The target was a YlxR domain-containing protein.

Target sequence: MKKKKKVPERKCVITNEMKPKKDLIRIVRNKEGEVFVDETGKKNGRGAYLSKDKSVIEQARKTGILNKTLNAEISPTIYDELEALVEGD

Starting nanobody, numbered sequentially along the chain: DVQLVESGGGLVQPGGSLRLSCAASGRTFSKYAFGWFRQAPGKEREFVVAIRWNGSTYDAVSLEGRFTISRDNAKNTVYLQINSLRPEDTAVYYCASGFIFADGPLDREIYYSYWGQGTLVTVSS

All the complexes were modeled, so structures and binding outcomes alike are predictions rather than measurements.

The first step was R27G in the binder's CDR1, which was predicted to strongly disfavor complex formation relative to the starting design. R27 had hydrogen bonded to the backbone of target L85, and the variant could not be placed reliably. Glycine removes the side chain and makes a loop more flexible, and either could have mattered.

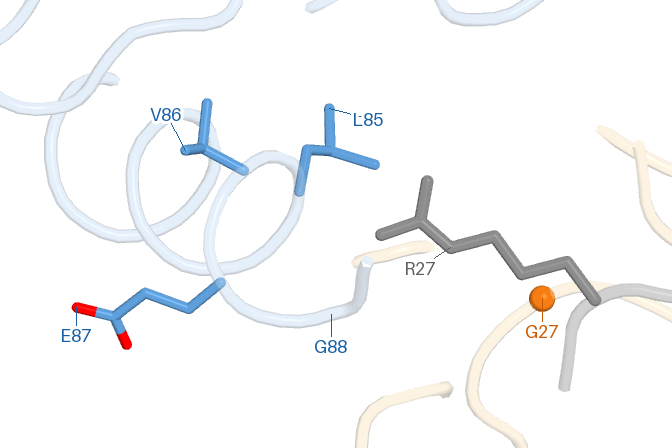
R27G beside target L85, V86, E87 and G88, with the old side chain in gray, the new one in orange and target residues in blue. In every panel, a dashed line is a polar contact in that particular model; the text follows the consensus of the predictions, so the two can differ.

With F101N in CDR3, binding was expected to decrease sharply. F101 had rested against target D80, E81 and A84, with its backbone hydrogen bonded to E81. The model found no convincing arrangement for the variant, perhaps because a small polar amide cannot cover that helix face as a phenyl ring does.

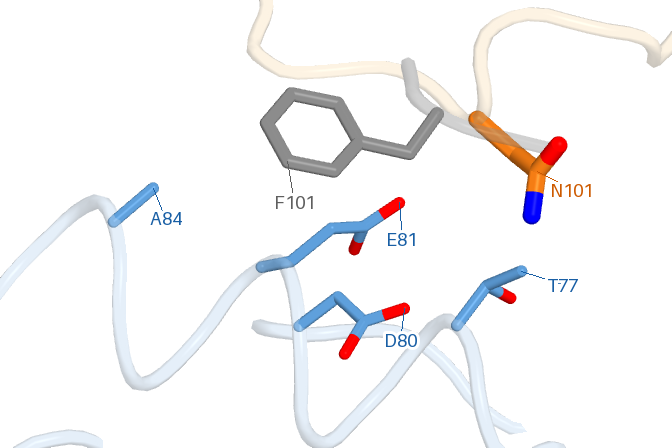
F101N overlaid on the earlier pose, with target T77, D80, E81 and A84.

The predicted outcome of R108H, also in CDR3, was a large loss of target engagement. R108 had formed a salt bridge with target E34, whereas the variant's position on the target was uncertain. Histidine is shorter and mostly uncharged at neutral pH, so it was probably a poor partner for that carboxylate.

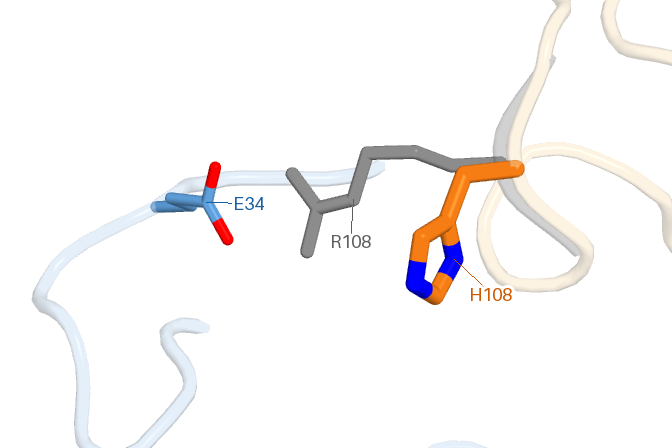
R108H overlaid on the earlier pose, with target E34.

For I100K in CDR3, the prediction was a large gain of affinity. Both the old and new side chains only grazed target E81, although binder K31 picked up a contact with target A84. Extra positive charge may have suited this acidic surface, but the local contacts did not explain a gain of that size. The I100K variant became the working design.

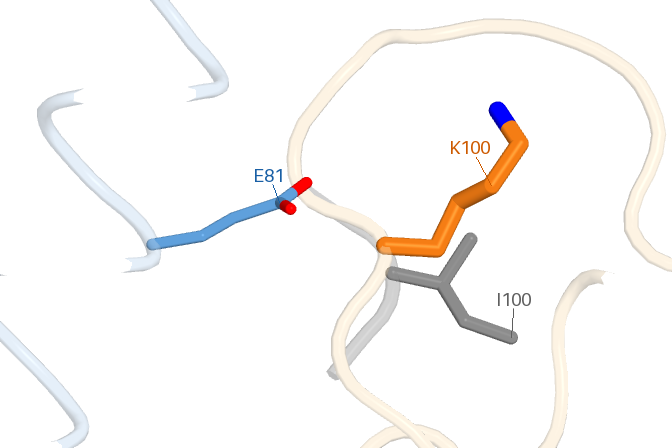
I100K next to target E81.

I110E in CDR3 made the binder far inferior to the working design in predicted binding. I110 had leaned on target F36 and hydrogen bonded through its backbone to target K43. Glutamate kept both interactions and added a hydrogen bond to target N30, but it brought negative charge close to target E32 and E34, where repulsion was plausible. Binder K31 also lost the salt bridge it made with target E87 in the working design.

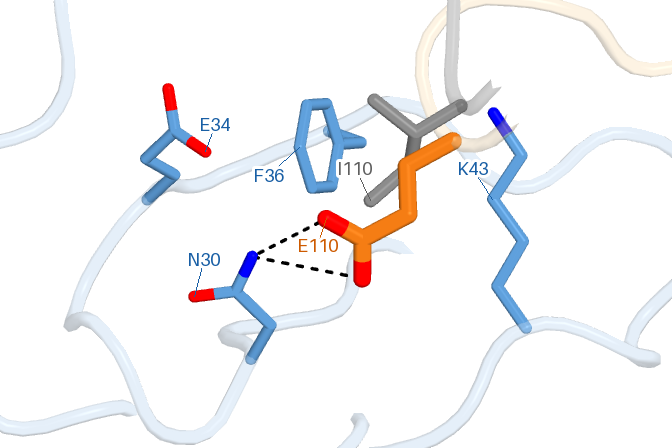
I110E among target N30, E34, F36 and K43.

The I110M variant was predicted to lose much of its affinity. Methionine retained the contacts with target F36 and K43 and also reached N30, while binder K31 gained a hydrogen bond to the backbone of target G88. Those contacts did not account for the drop. Since a neutral replacement also fared badly, charge was unlikely to be the whole story here, and isoleucine's compact, branched shape may have mattered.

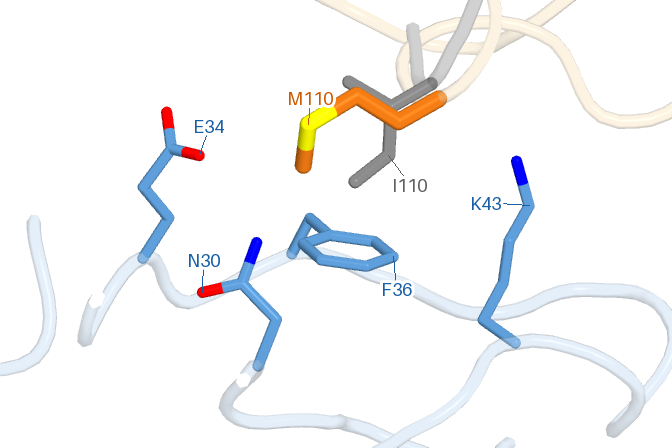
I110M among target N30, E34, F36 and K43.

Relative to the working design, F99Y in CDR3 seemed to strongly disfavor the modeled complex. F99 had been nestled against target E39, E81, A84 and L85, and tyrosine kept only A84 and L85. The added hydroxyl may have been hard to accommodate on a patch that favored a nonpolar side chain.

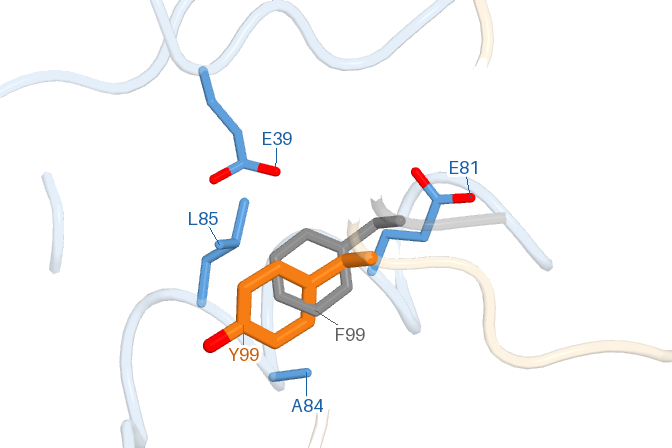
F99Y with target E39, E81, A84 and L85.

With G98V in CDR3, expected binding fell well below that of the working design. G98 had made only glancing contact with target E39, and the variant had no dependable pose. Glycine's value probably lay in its small size or backbone freedom, both of which valine would take away.

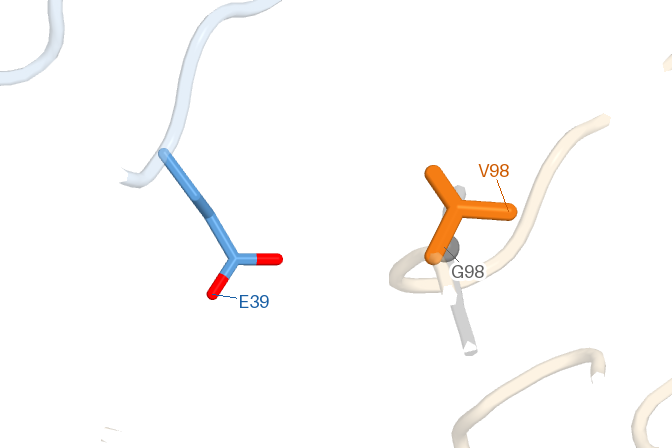
G98V near target E39.

The computed result of F101Y was a large loss of engagement. Tyrosine still touched target A84, but gave up phenylalanine's contacts with D80 and E81, including the backbone hydrogen bond. Binder K31 moved from target A84 and E87 to G88, and binder S113 lost its hydrogen bond to target E39 while the F99 backbone gained one. Together with F101N, this suggested that the site preferred a purely nonpolar ring.

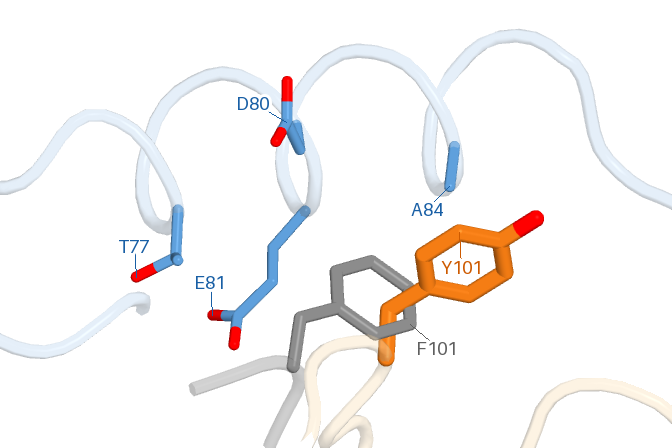
F101Y with target T77, D80, E81 and A84.

For F99E, the prediction was a steep loss of affinity. The phenyl ring had spanned target E39, E81, A84 and L85, and without it the binder could not be docked with any certainty. A carboxylate would offer little to the nonpolar residues and would probably repel the neighboring glutamates.

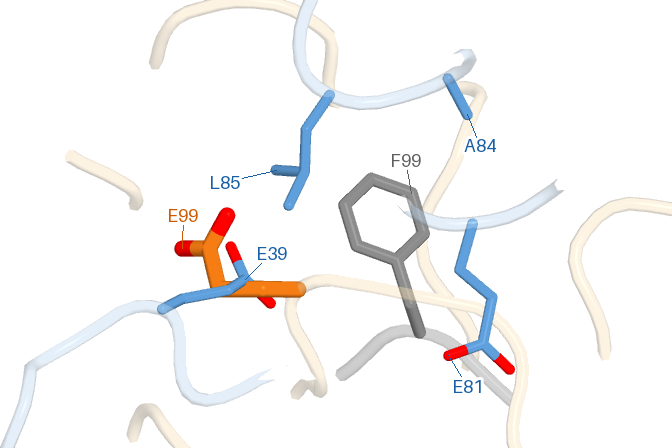
F99E overlaid on the earlier pose, with target E39, E81, A84 and L85.

F29W in CDR1 left the binder far behind the working design in predicted binding. F29 had touched target G88 and D89 in the starting model, but in the working design it had no persistent contact, and neither did tryptophan. Binder R27 and Y114 gained interactions with target E39, while F99 lost its own, and K31 let go of target A84 and E87. The larger ring may have acted indirectly by reshaping the loop.

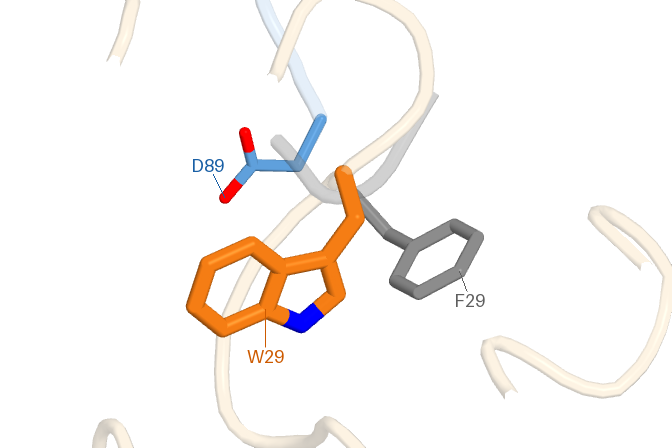
F29W with target D89.

The F29R variant was computed to lose affinity by a wide margin. Arginine did reach the target, lying against L85 and hydrogen bonding to its backbone, and binder I110 added packing with target K43. However, binder K31 again lost target A84 and E87, and the F101 backbone lost its bond to target E81. Both replacements thus suggested that F29 helped hold CDR1 in a useful shape.

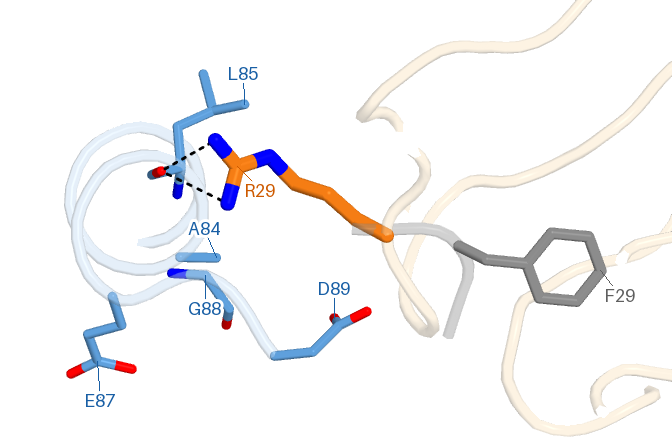
F29R with target A84, L85, E87, G88 and D89.

Y112W in CDR3 was predicted to weigh heavily against complex formation. Y112 had merely brushed target K43, and the variant made a backbone hydrogen bond to it. Meanwhile, binder K31 lost target A84 and E87, and F99 lost target E39. The bulkier ring may have shifted the binder enough to cost more than the new bond returned.

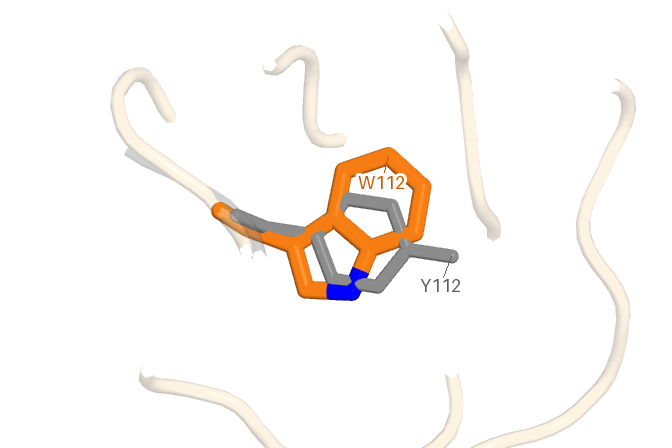
Y112W, with no target residue near enough to be drawn.

With Y114A in CDR3, binding was expected to drop steeply. Y114 had lain across the target loop at E39 and T40, and the variant settled into no trustworthy pose. A methyl group presumably could not replace the broad surface of the ring.

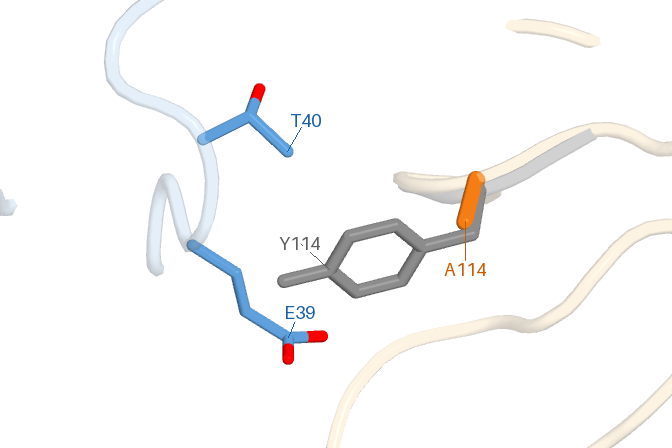
Y114A overlaid on the earlier pose, with target E39 and T40.

The modeled effect of Y32S in CDR1 was a large loss of engagement. Y32 had both pressed against target E39 and hydrogen bonded to it, whereas serine made no lasting contact. Serine also has a hydroxyl, but it apparently needed the length of the ring to bring that group within reach.

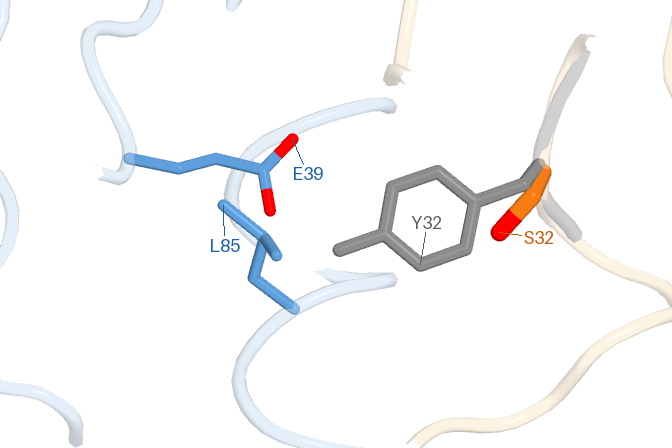
Y32S with target E39 and L85.

For K31E in CDR1, the predicted outcome was a major loss of affinity. Binder K31 had touched target A84 and paired with target E87, and the variant's placement was unreliable. Reversing the charge would turn that attraction into repulsion, close to the target's acidic C-terminus.

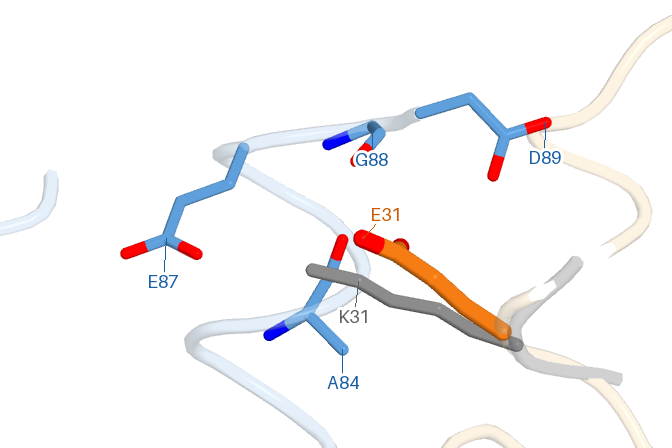
K31E overlaid on the earlier pose, with target A84, E87, G88 and D89.

S30H in CDR1 made the binder much weaker than the working design in the prediction. S30 had hydrogen bonded to target D89 at the start, but no longer held any consistent contact in the working design. The variant gave no clear pose, so the contacts left this result unexplained.

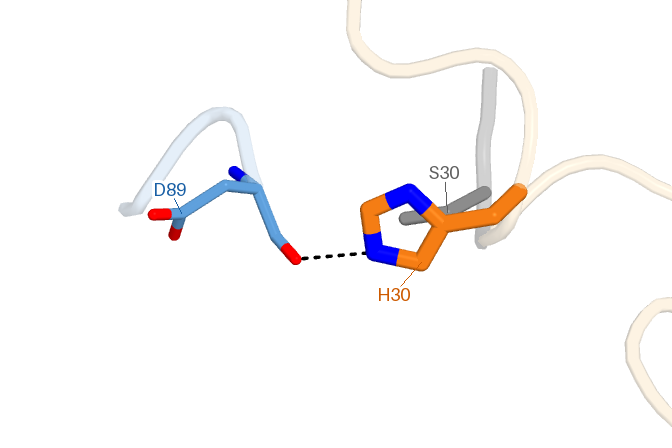
S30H near target D89.

The F99I variant was predicted to gain affinity over the working design. Isoleucine kept the contacts with target E81 and L85, gave up E39 and A84, and reached V37. Binder Y32 gained packing with target L85 and the Y112 backbone bonded to target K43, while binder A102 lost contact with target T77. Alongside F99Y and F99E, this suggested that the site wanted a nonpolar side chain, with a branched one fitting better between V37 and L85. F99I was kept.

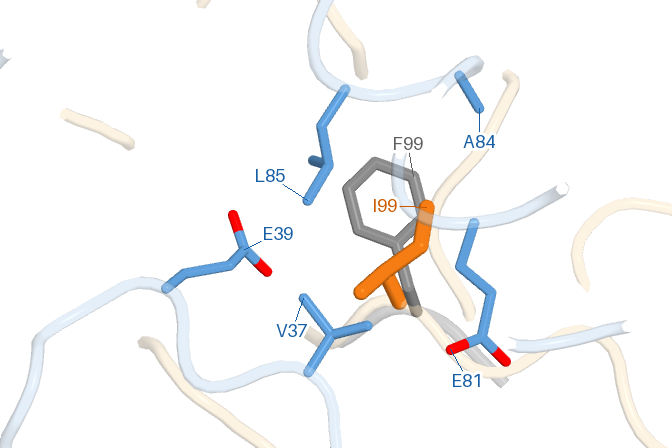
F99I with target V37, E39, E81, A84 and L85.

The best design overall carried I100K and F99I, and was predicted to bind far better than the start, with a confidently modeled interface.

Final sequence: DVQLVESGGGLVQPGGSLRLSCAASGRTFSKYAFGWFRQAPGKEREFVVAIRWNGSTYDAVSLEGRFTISRDNAKNTVYLQINSLRPEDTAVYYCASGIKFADGPLDREIYYSYWGQGTLVTVSS

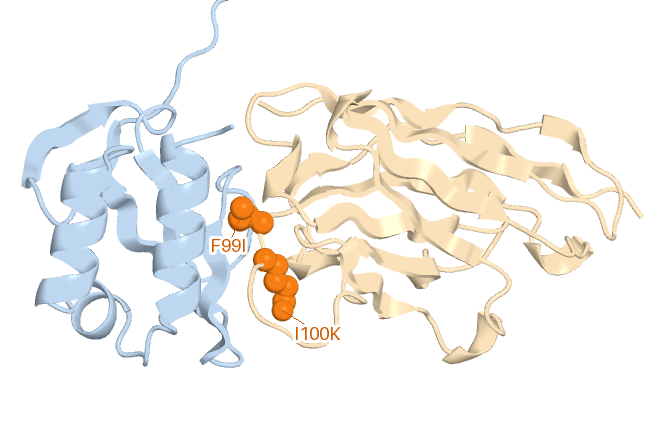
The whole final complex, with the target in pale blue, the binder in pale orange and the side chains that differ from the start as orange spheres.

For this target, the predictions favored nonpolar contacts supported by positive charge facing an acidic surface. Binder position 99 did best with a branched hydrophobic side chain against target V37 and L85. Position 101 favored phenylalanine on the helix at D80, E81 and A84, and position 110 favored isoleucine against target F36, which binder Y111 also touched. Tyrosines at binder positions 32 and 114 covered the target loop around E39, with Y32 and S113 supplying hydrogen bonds.

Among the basic residues, the models favored binder K31 facing target E87, R108 facing target E34, and R27 bonding to the backbone at the end of the target's helix. They also favored lysine at binder position 100, despite its minimal direct contact.

The predictions argued against acidic side chains at binder positions 31, 99 and 110, added hydroxyls at 99 and 101, and shortening the side chains at 27, 32 and 114. They also favored leaving binder F29, S30, G98 and Y112 alone, since larger replacements fared badly even though these residues had little contact with the target in the working design.